Q: What is the target, and where does the binder sit?

A: It is a bacterial protein with a cro/C1-type helix-turn-helix domain. An antibody Fv is modelled against a largely helical site that mixes hydrophobic and charged residues.

Q: Here is the target sequence: MRKVPYPHPGELLLEEFLKPIGITQYRLAKEIGVPQRRIGEIVTGTRAITVDTGLRLSRFFGMSEDFWIGLQMDYDATKAKDSLAKTLAKIKPWTLREVHSGTPASQSTEADGEDSASLEQLQTLQG

And here is the starting Fv: VH: QVQLVQSGAEVKKPGASVKVSCKAFGYTSTRYLSHWVRQAPGQGLEWVGWIIFSRGYANYAQKFQGRVTMTRDTSISTAYMELSRLRSDDTAVYYCARAEKDEPGLHIWGQGTMVTVSS VL: DIQMTQSPSSVSASVGDRVTIACRASESVFDVLNWYQQRPGKAPQLLIYAASTLQSGVPSRFSGSGSGTDFTLTINSLQPEDFATYYCQQMLRPPVTFGGGTKLEIK

In silico complex, binder last:
Amino acid sequence: MRKVPYPHPGELLLEEFLKPIGITQYRLAKEIGVPQRRIGEIVTGTRAITVDTGLRLSRFFGMSEDFWIGLQMDYDATKAKDSLAKTLAKIKPWTLREVHSGTPASQSTEADGEDSASLEQLQTLQG
Amino acid sequence: QVQLVQSGAEVKKPGASVKVSCKAFGYTSTRYLSHWVRQAPGQGLEWVGWIIFSRGYANYAQKFQGRVTMTRDTSISTAYMELSRLRSDDTAVYYCARAEKDEPGLHIWGQGTMVTVSS
Amino acid sequence: DIQMTQSPSSVSASVGDRVTIACRASESVFDVLNWYQQRPGKAPQLLIYAASTLQSGVPSRFSGSGSGTDFTLTINSLQPEDFATYYCQQMLRPPVTFGGGTKLEIK
């Protein structure tokens, strides 16, 4: 169980960008071409940052294209891990022993396939 | 109310690395960005980069890409800046800074850490 | 990158004088422009943010004006404690950039 909540990306947008820079939610919405309500919902945590909005924000602030998108993804993954903890615990990791038992040839360690997915799976599991 | 206290002065040889710390004191902080700014003797202010304190993501000025790493330890409220492959022109006072009270600008500055690079 | 050009690089003035310092951005920064004062041997201190808003505790003899690309810091009736170096700064987009500074010296 996490003891410290992972902040919504909208909190970071408001507290670490808009306020310290000194621009309003209205100005931001106008400059990136979205409804002001969208910015308001993002900063209050009731709306996720979509890929569309994330790209617009990154362009406006002069940051990497994946900055805001990545923050939203990290937030969503953290929440999902918390809510799925019991479900994830029931999923058994695939092991080298089970893969080896199901592999028909002893030389499978030498990356037999041309398909990169099959080859990488065999190499990863053996190595 | 928030105070930033930096680690002490450092003397280094060219090619070495230096790691400067910046510890925040105070009970309330809504700021997640720690900025690093340096000033060579007799020169102006130069931004090195910032780190999002809560997430550890950093953004560096192009001049420092590949030589600077910013990290933080949230458990002791401390940000770090490490500069590698030091050159004599890296001699400067290095400051950490951040905003406060929901107002624009960098309100809170550390006292500065002098880094001297000489043979 | 947004370049900040500050002029003059130094000013000699007497107590009681009025001094004006200019700052120009290479592209519009709207009103996202801050001014800092740095006394010798000390860290910078925020004077003005949002181009014209005085930081709490800053004397009213300081004022800022401008928007877009052209900004001015004005000090009316200089006091002995005002002899320092002044920097403008845009904080709209990384890299955060400062002007080259204006050193204000006693004549």
């Amino acid at each position: 169980m996490r003891k410290v909540p992972y902040p919504h990306p909208g909190e970071l947008l408001l507290e670490e960008f808009l306020k310290p820079i000194g621009i309003t939610q209205y100005r931001l919405a106008k400059e990136i071409g979205v409804p002001q309500r969208r910015i308001g919902e993002i900063v209050t945590g009731t709306r996720a940052i979509t890929v569309d909005t994330g790209l617009r924000l990154s362009r406006f602030f002069g940051m990497s294209e994946d900055f805001w998108i990545g923050l939203q993804m990290d937030y969503d993954a953290t929440k999902a891990k918390d809510s799925l903890a019991k479900t994830l615990a029931k999923i058994k990791p695939w092991t080298l022993r089970e893969v080896h038992s199901g592999t028909p040839a002893s030389q499978s360690t030498e990356a037999d396939g041309e398909d990169s997915a099959s080859l990488e799976q065999l190499q990863t599991l053996q190595g | 109310q928030v105070q930033l206290v930096q680690s002490g002065a450092e003397v280094k040889k060219p090619g070495a690395s230096v790691k400067v710390s910046c510890k925040a004191f105070g009970y309330t902080s809504t700021r997640y960005l720690s900025h690093w700014v340096r000033q060579a003797p007799g020169q102006g202010l130069e931004w090195v980069g910032w780190i999002i304190f809560s997430r550890g993501y950093a953004n560096y000025a192009q001049k420092f890409q590949g030589r600077v790493t910013m990290t933080r330890d949230t458990s002791i409220s401390t940000a770090y800046m490490e500069l590698s492959r030091l050159r004599s022109d890296d001699t400067a006072v290095y400051y950490c800074a951040r905003a406060e009270k929901d107002e624009p600008g960098l309100h809170i500055w550390g006292q500065g850490t002098m880094v001297t690079v000489s043979s | 990158d947004i370049q900040m050009t500050q002029s003059p690089s130094s000013v000699s003035a007497s107590v009681g004088d009025r001094v004006t310092i200019a700052c120009r951005a290479s592209e519009s920064v709207f009103d996202v422009l801050n001014w800092y004062q740095q006394r010798p041997g000390k860290a910078p201190q925020l004077l003005i943010y949002a181009a014209s808003t005085l930081q709490s505790g800053v004397p009213s003899r300081f004022s800022g004006s401008g928007s877009g690309t052209d900004f001015t810091l004005t000090i009316n009736s200089l006091q002995p404690e005002d002899f320092a170096t002044y920097y403008c700064q845009q904080m709209l987009r990384p890299p955060v950039t400062f002007g080259g500074g204006t050193k204000l010296e006693i004549k």

How should I read the comparisons?

A: Every structure and every effect on binding is a computational judgment, with nothing measured. Each step is compared with the parent, the best design so far. HC and LC mark the binder's heavy and light chains, each numbered sequentially.

Q: What does HC P104A do?

A: This CDR-H3 proline rests against target G22. Alanine is predicted to destabilize the complex, and no reliable pose emerges. The ring may supply both contact and loop shape.

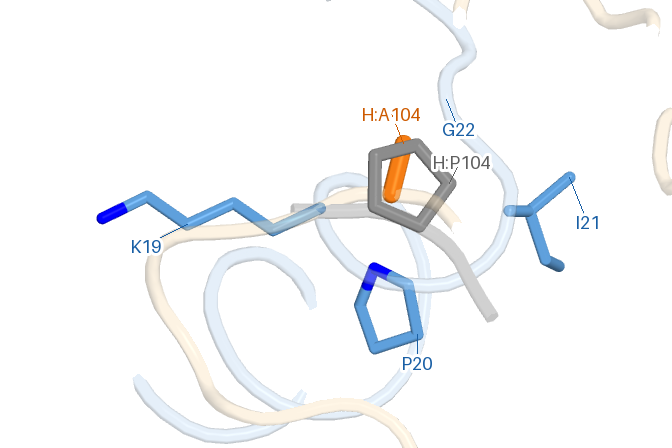
HC P104A, with the old side chain in gray, the new in orange, and target K19, P20, I21 and G22 in blue. In every panel, a dashed line is a polar contact in that particular model; the text counts only contacts that most of the models share.

Q: What about HC R31D?

A: In CDR-H1, this arginine forms a salt bridge with target E15. The variant underperforms in silico and cannot be placed with confidence. Aspartate is probably repelled by the target's nearby glutamates.

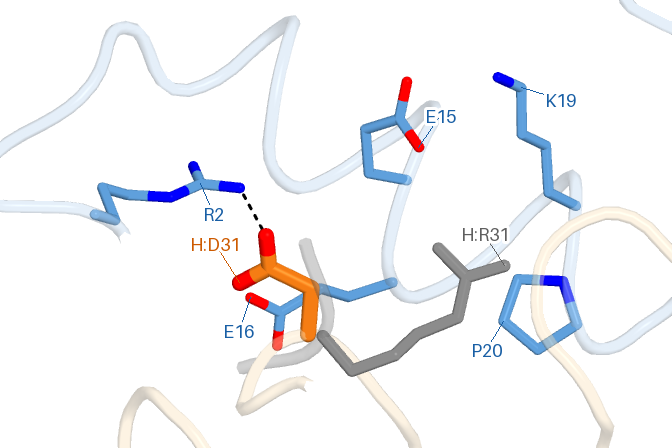
HC R31D with target E15, E16 and K19.

Q: And next door, HC Y32W?

A: The tyrosine has a backbone hydrogen bond to target E16. The modelled interaction is essentially unchanged, so the parent stays. That bond survives, as backbone contacts often do, and HC R55 gains a salt bridge to target D74 without evident benefit.

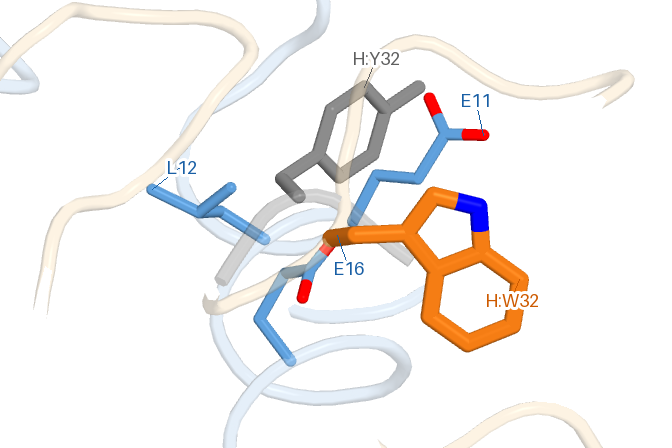
HC Y32W with target E11, L12 and E16.

Q: How does HC D102G/G105Q fare?

A: In CDR-H3, D102 pairs with target K19 but lies near the like charge of target E15, while G105 shares a backbone-to-backbone hydrogen bond with target P20. The modelled interaction gets much weaker, leaving no dependable pose. A lost salt bridge or crowding at HC 105 could be responsible; this step cannot separate them.

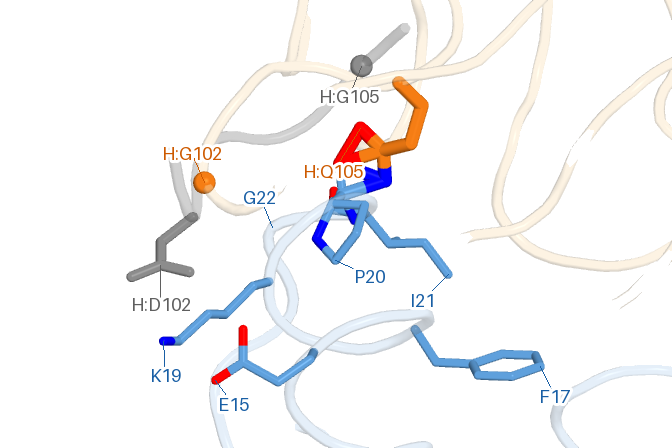
HC D102G/G105Q with target E15, K19 and P20.

Q: What happens with HC P104Y?

A: An aromatic side chain replaces the proline touching target G22. This is predicted to destabilize the complex greatly. The pose is uncertain, but tyrosine may be too bulky so near the target backbone.

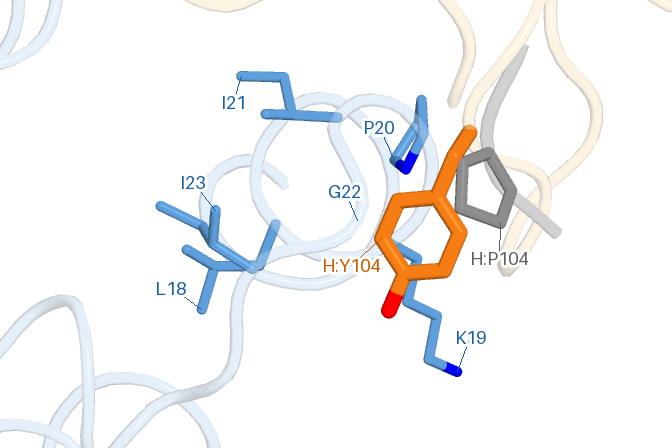
HC P104Y laid onto the parent's pose, with target L18 through I23.

Q: And HC Y57A/H107G?

A: Y57 in CDR-H2 lies against target L71 and hydrogen-bonds to target D74; H107 in CDR-H3 has no lasting target contact. The pair outperforms in silico and becomes the parent.

HC A57 touches target F67. HC L33 gains target F17, HC W50 gains target I21, and HC N59 hydrogen-bonds to the backbone of target F61. HC D102 no longer sits close to target E15, while LC F30 loses target E31 and LC L92 loses target F60. Removing bulk may let the Fv settle differently, though neither change can be credited alone.

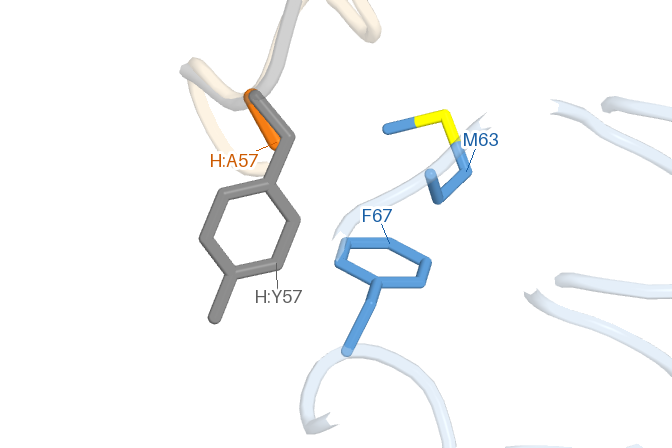
HC Y57A with target M63 and F67, the old binder laid onto the new pose.

Q: On the light chain, what does LC L92D do?

A: This CDR-L3 leucine contacts target I23. With aspartate, the modelled interaction gets weaker. It forms a salt bridge to target R27, but LC R93 loses its own to target E31. LC V32 shifts from target I23 to I21, and HC N59 leaves target G62. The new charge pair apparently cannot repay those losses.

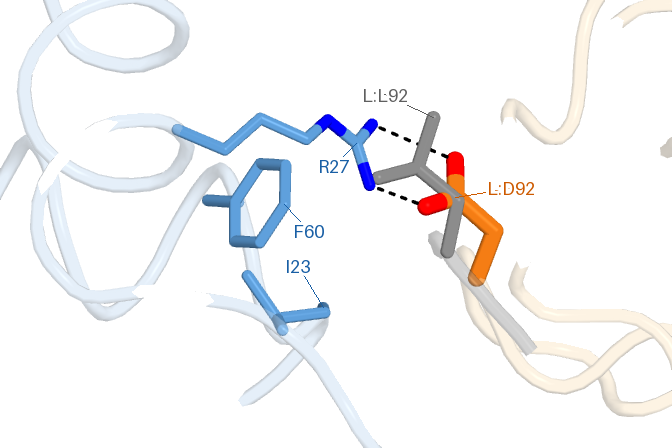
LC L92D with target I23, R27 and F60.

Q: What about HC G105L?

A: The glycine bonds to the backbone of target P20. Leucine underperforms badly in silico, with no trustworthy pose. Such a close backbone approach may leave no room for a side chain.

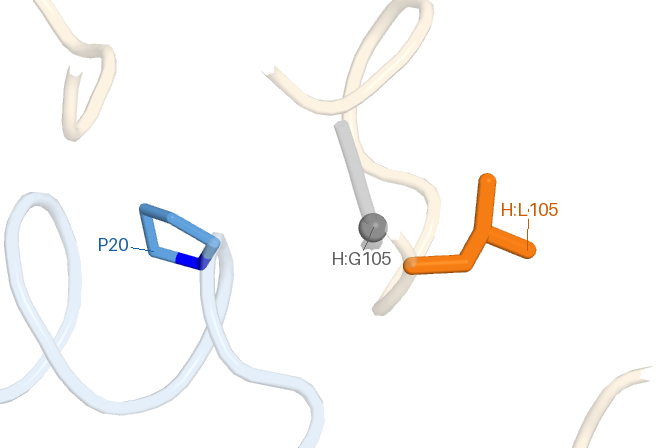
HC G105L with target P20.

Q: And HC G105R?

A: A long, positive side chain replaces the same glycine beside target P20. The modelled interaction gets far weaker and the placement is unresolved, suggesting that flexibility and charge do not relieve the crowding.

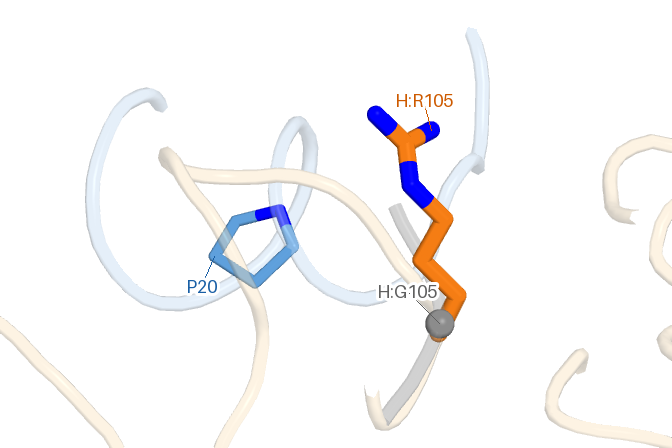
HC G105R laid onto the parent's pose, with target P20.

Q: How does HC P104V compare?

A: The proline against target G22 becomes a small branched residue, which is predicted to destabilize the complex. Valine keeps that contact, but HC L33 loses target F17. Proline therefore seems to contribute geometry as well as contact.

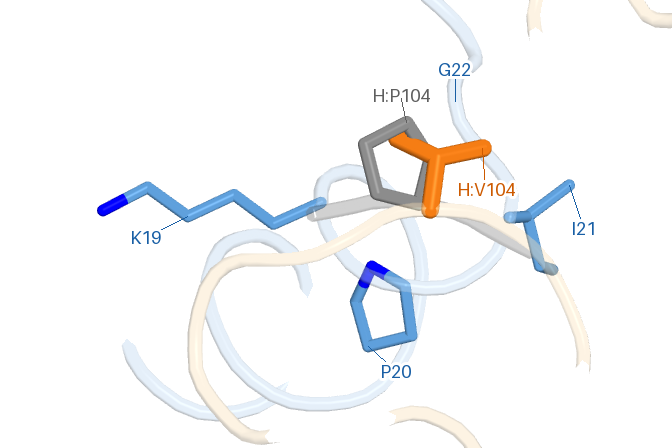
HC P104V with target K19 through G22.

Q: What does LC L92M do?

A: The parent's leucine touches target I23. With methionine the modelled interaction gets stronger, and the change is carried forward. It keeps target I23 and also reaches target R27, E31 and F60, while LC V32 gains target I21. A longer, unbranched chain probably follows this surface better.

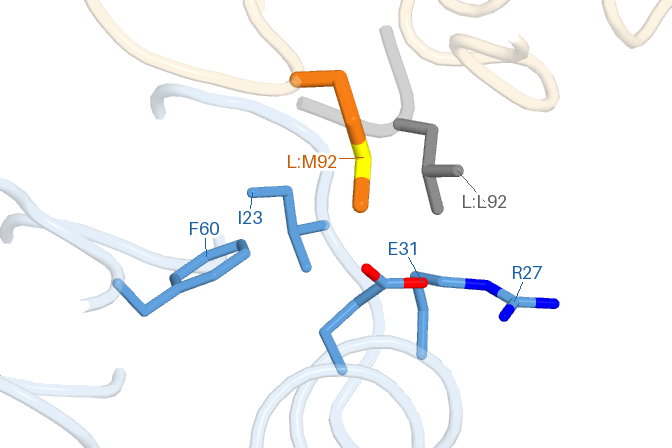
LC L92M with target I23, R27, E31 and F60.

Q: What about HC G105E?

A: This puts an acid where glycine hydrogen-bonds to target P20. It is predicted to destabilize the complex severely, and yields no credible pose. Since both charges fare poorly, size or backbone shape is the likelier cause.

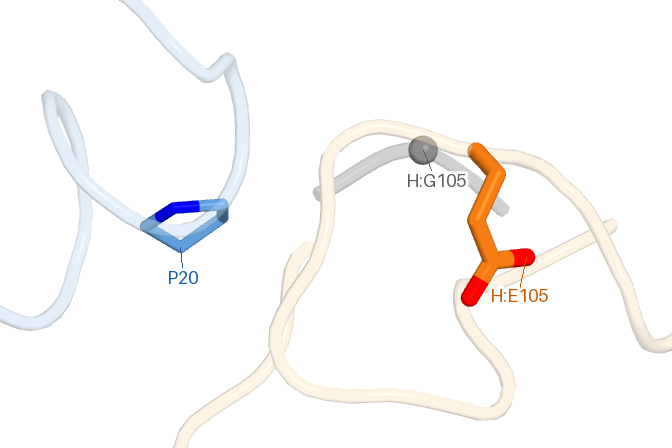
HC G105E with target P20.

Q: And HC G105N?

A: Glycine's place against target P20 goes to a modest, neutral side chain. The variant underperforms by a wide margin in silico, again without a settled pose. Asparagine can often adopt glycine-like turns, so lack of space is a plausible explanation.

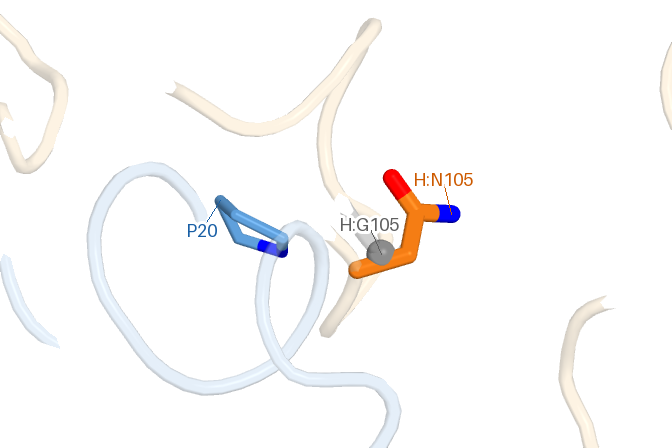
HC G105N laid onto the parent's pose, with target P20.

Q: What happens with HC P104G?

A: The ring that meets target G22 is removed, and the modelled interaction gets much weaker. Glycine only grazes target K19, P20 and I21. It likely costs both packing and loop rigidity.

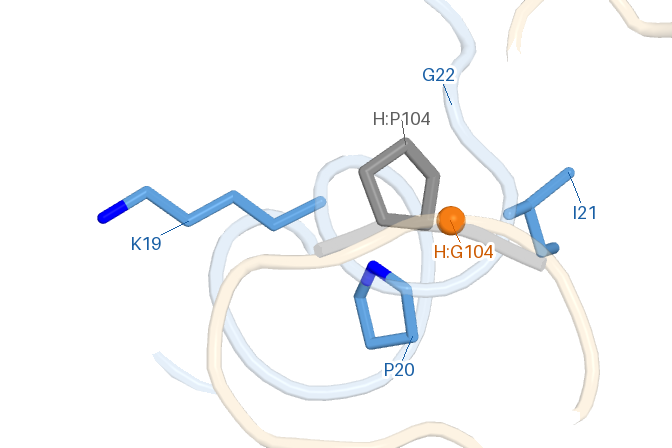
HC P104G with target K19 through G22.

Q: How about LC M92Y?

A: Methionine spans target I23, R27, E31 and F60. Tyrosine underperforms in silico. It retains the first three and hydrogen-bonds to target E31, but misses target F60, and LC V32 loses target I23. A rigid ring may fit less well than a pliable chain.

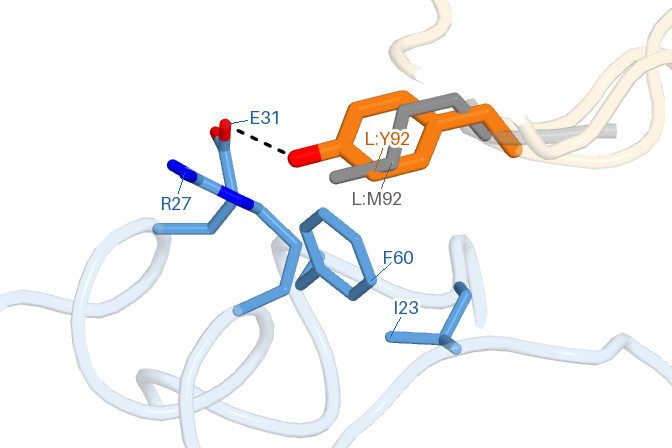
LC M92Y with target I23, R27, E31 and F60.

Q: And HC I52V?

A: This CDR-H2 isoleucine sits against target F17 and F67. Valine is predicted to stabilize the complex and is kept. Both contacts remain, and HC W50 gains target F61 and M63. Trimming a methyl group may let the nearby tryptophan settle closer.

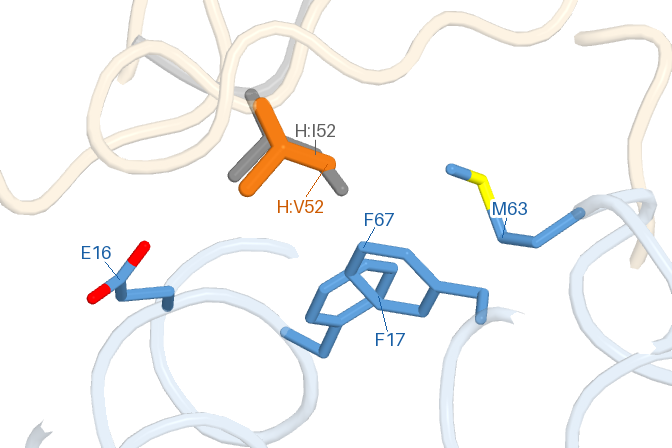
HC I52V with target F17, M63 and F67.

Q: Which design ranks highest overall?

A: The one carrying HC I52V/Y57A/H107G and LC L92M. It far outperforms the start in silico, and its interface is predicted with confidence.

Its sequence is: VH: QVQLVQSGAEVKKPGASVKVSCKAFGYTSTRYLSHWVRQAPGQGLEWVGWIVFSRGAANYAQKFQGRVTMTRDTSISTAYMELSRLRSDDTAVYYCARAEKDEPGLGIWGQGTMVTVSS VL: DIQMTQSPSSVSASVGDRVTIACRASESVFDVLNWYQQRPGKAPQLLIYAASTLQSGVPSRFSGSGSGTDFTLTINSLQPEDFATYYCQQMMRPPVTFGGGTKLEIK

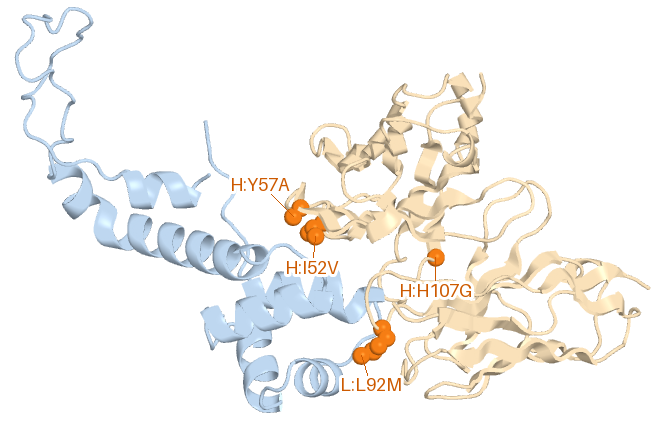
The whole final complex, with the target pale blue, the binder pale orange and side chains differing from the start as orange spheres.

Q: What does this target want from a binder?

A: The predictions favor a hydrophobic center, with HC L33, W50 and a compact V52 covering target F17, I21, F61, M63 and F67. Small residues at HC 57 and 107 are favored as a pair. At LC 92, flexible, nonpolar methionine does better than leucine, aspartate or tyrosine. Around these, arginines meet target acids in the final model: HC R31 with E11, HC R55 with D74, and LC R93 with E31.

In CDR-H3, the predictions favor keeping HC P104 against target G22 and HC G105 against the backbone of target P20. They argue against replacing that proline, adding a side chain at that glycine, or placing an acid at HC 31.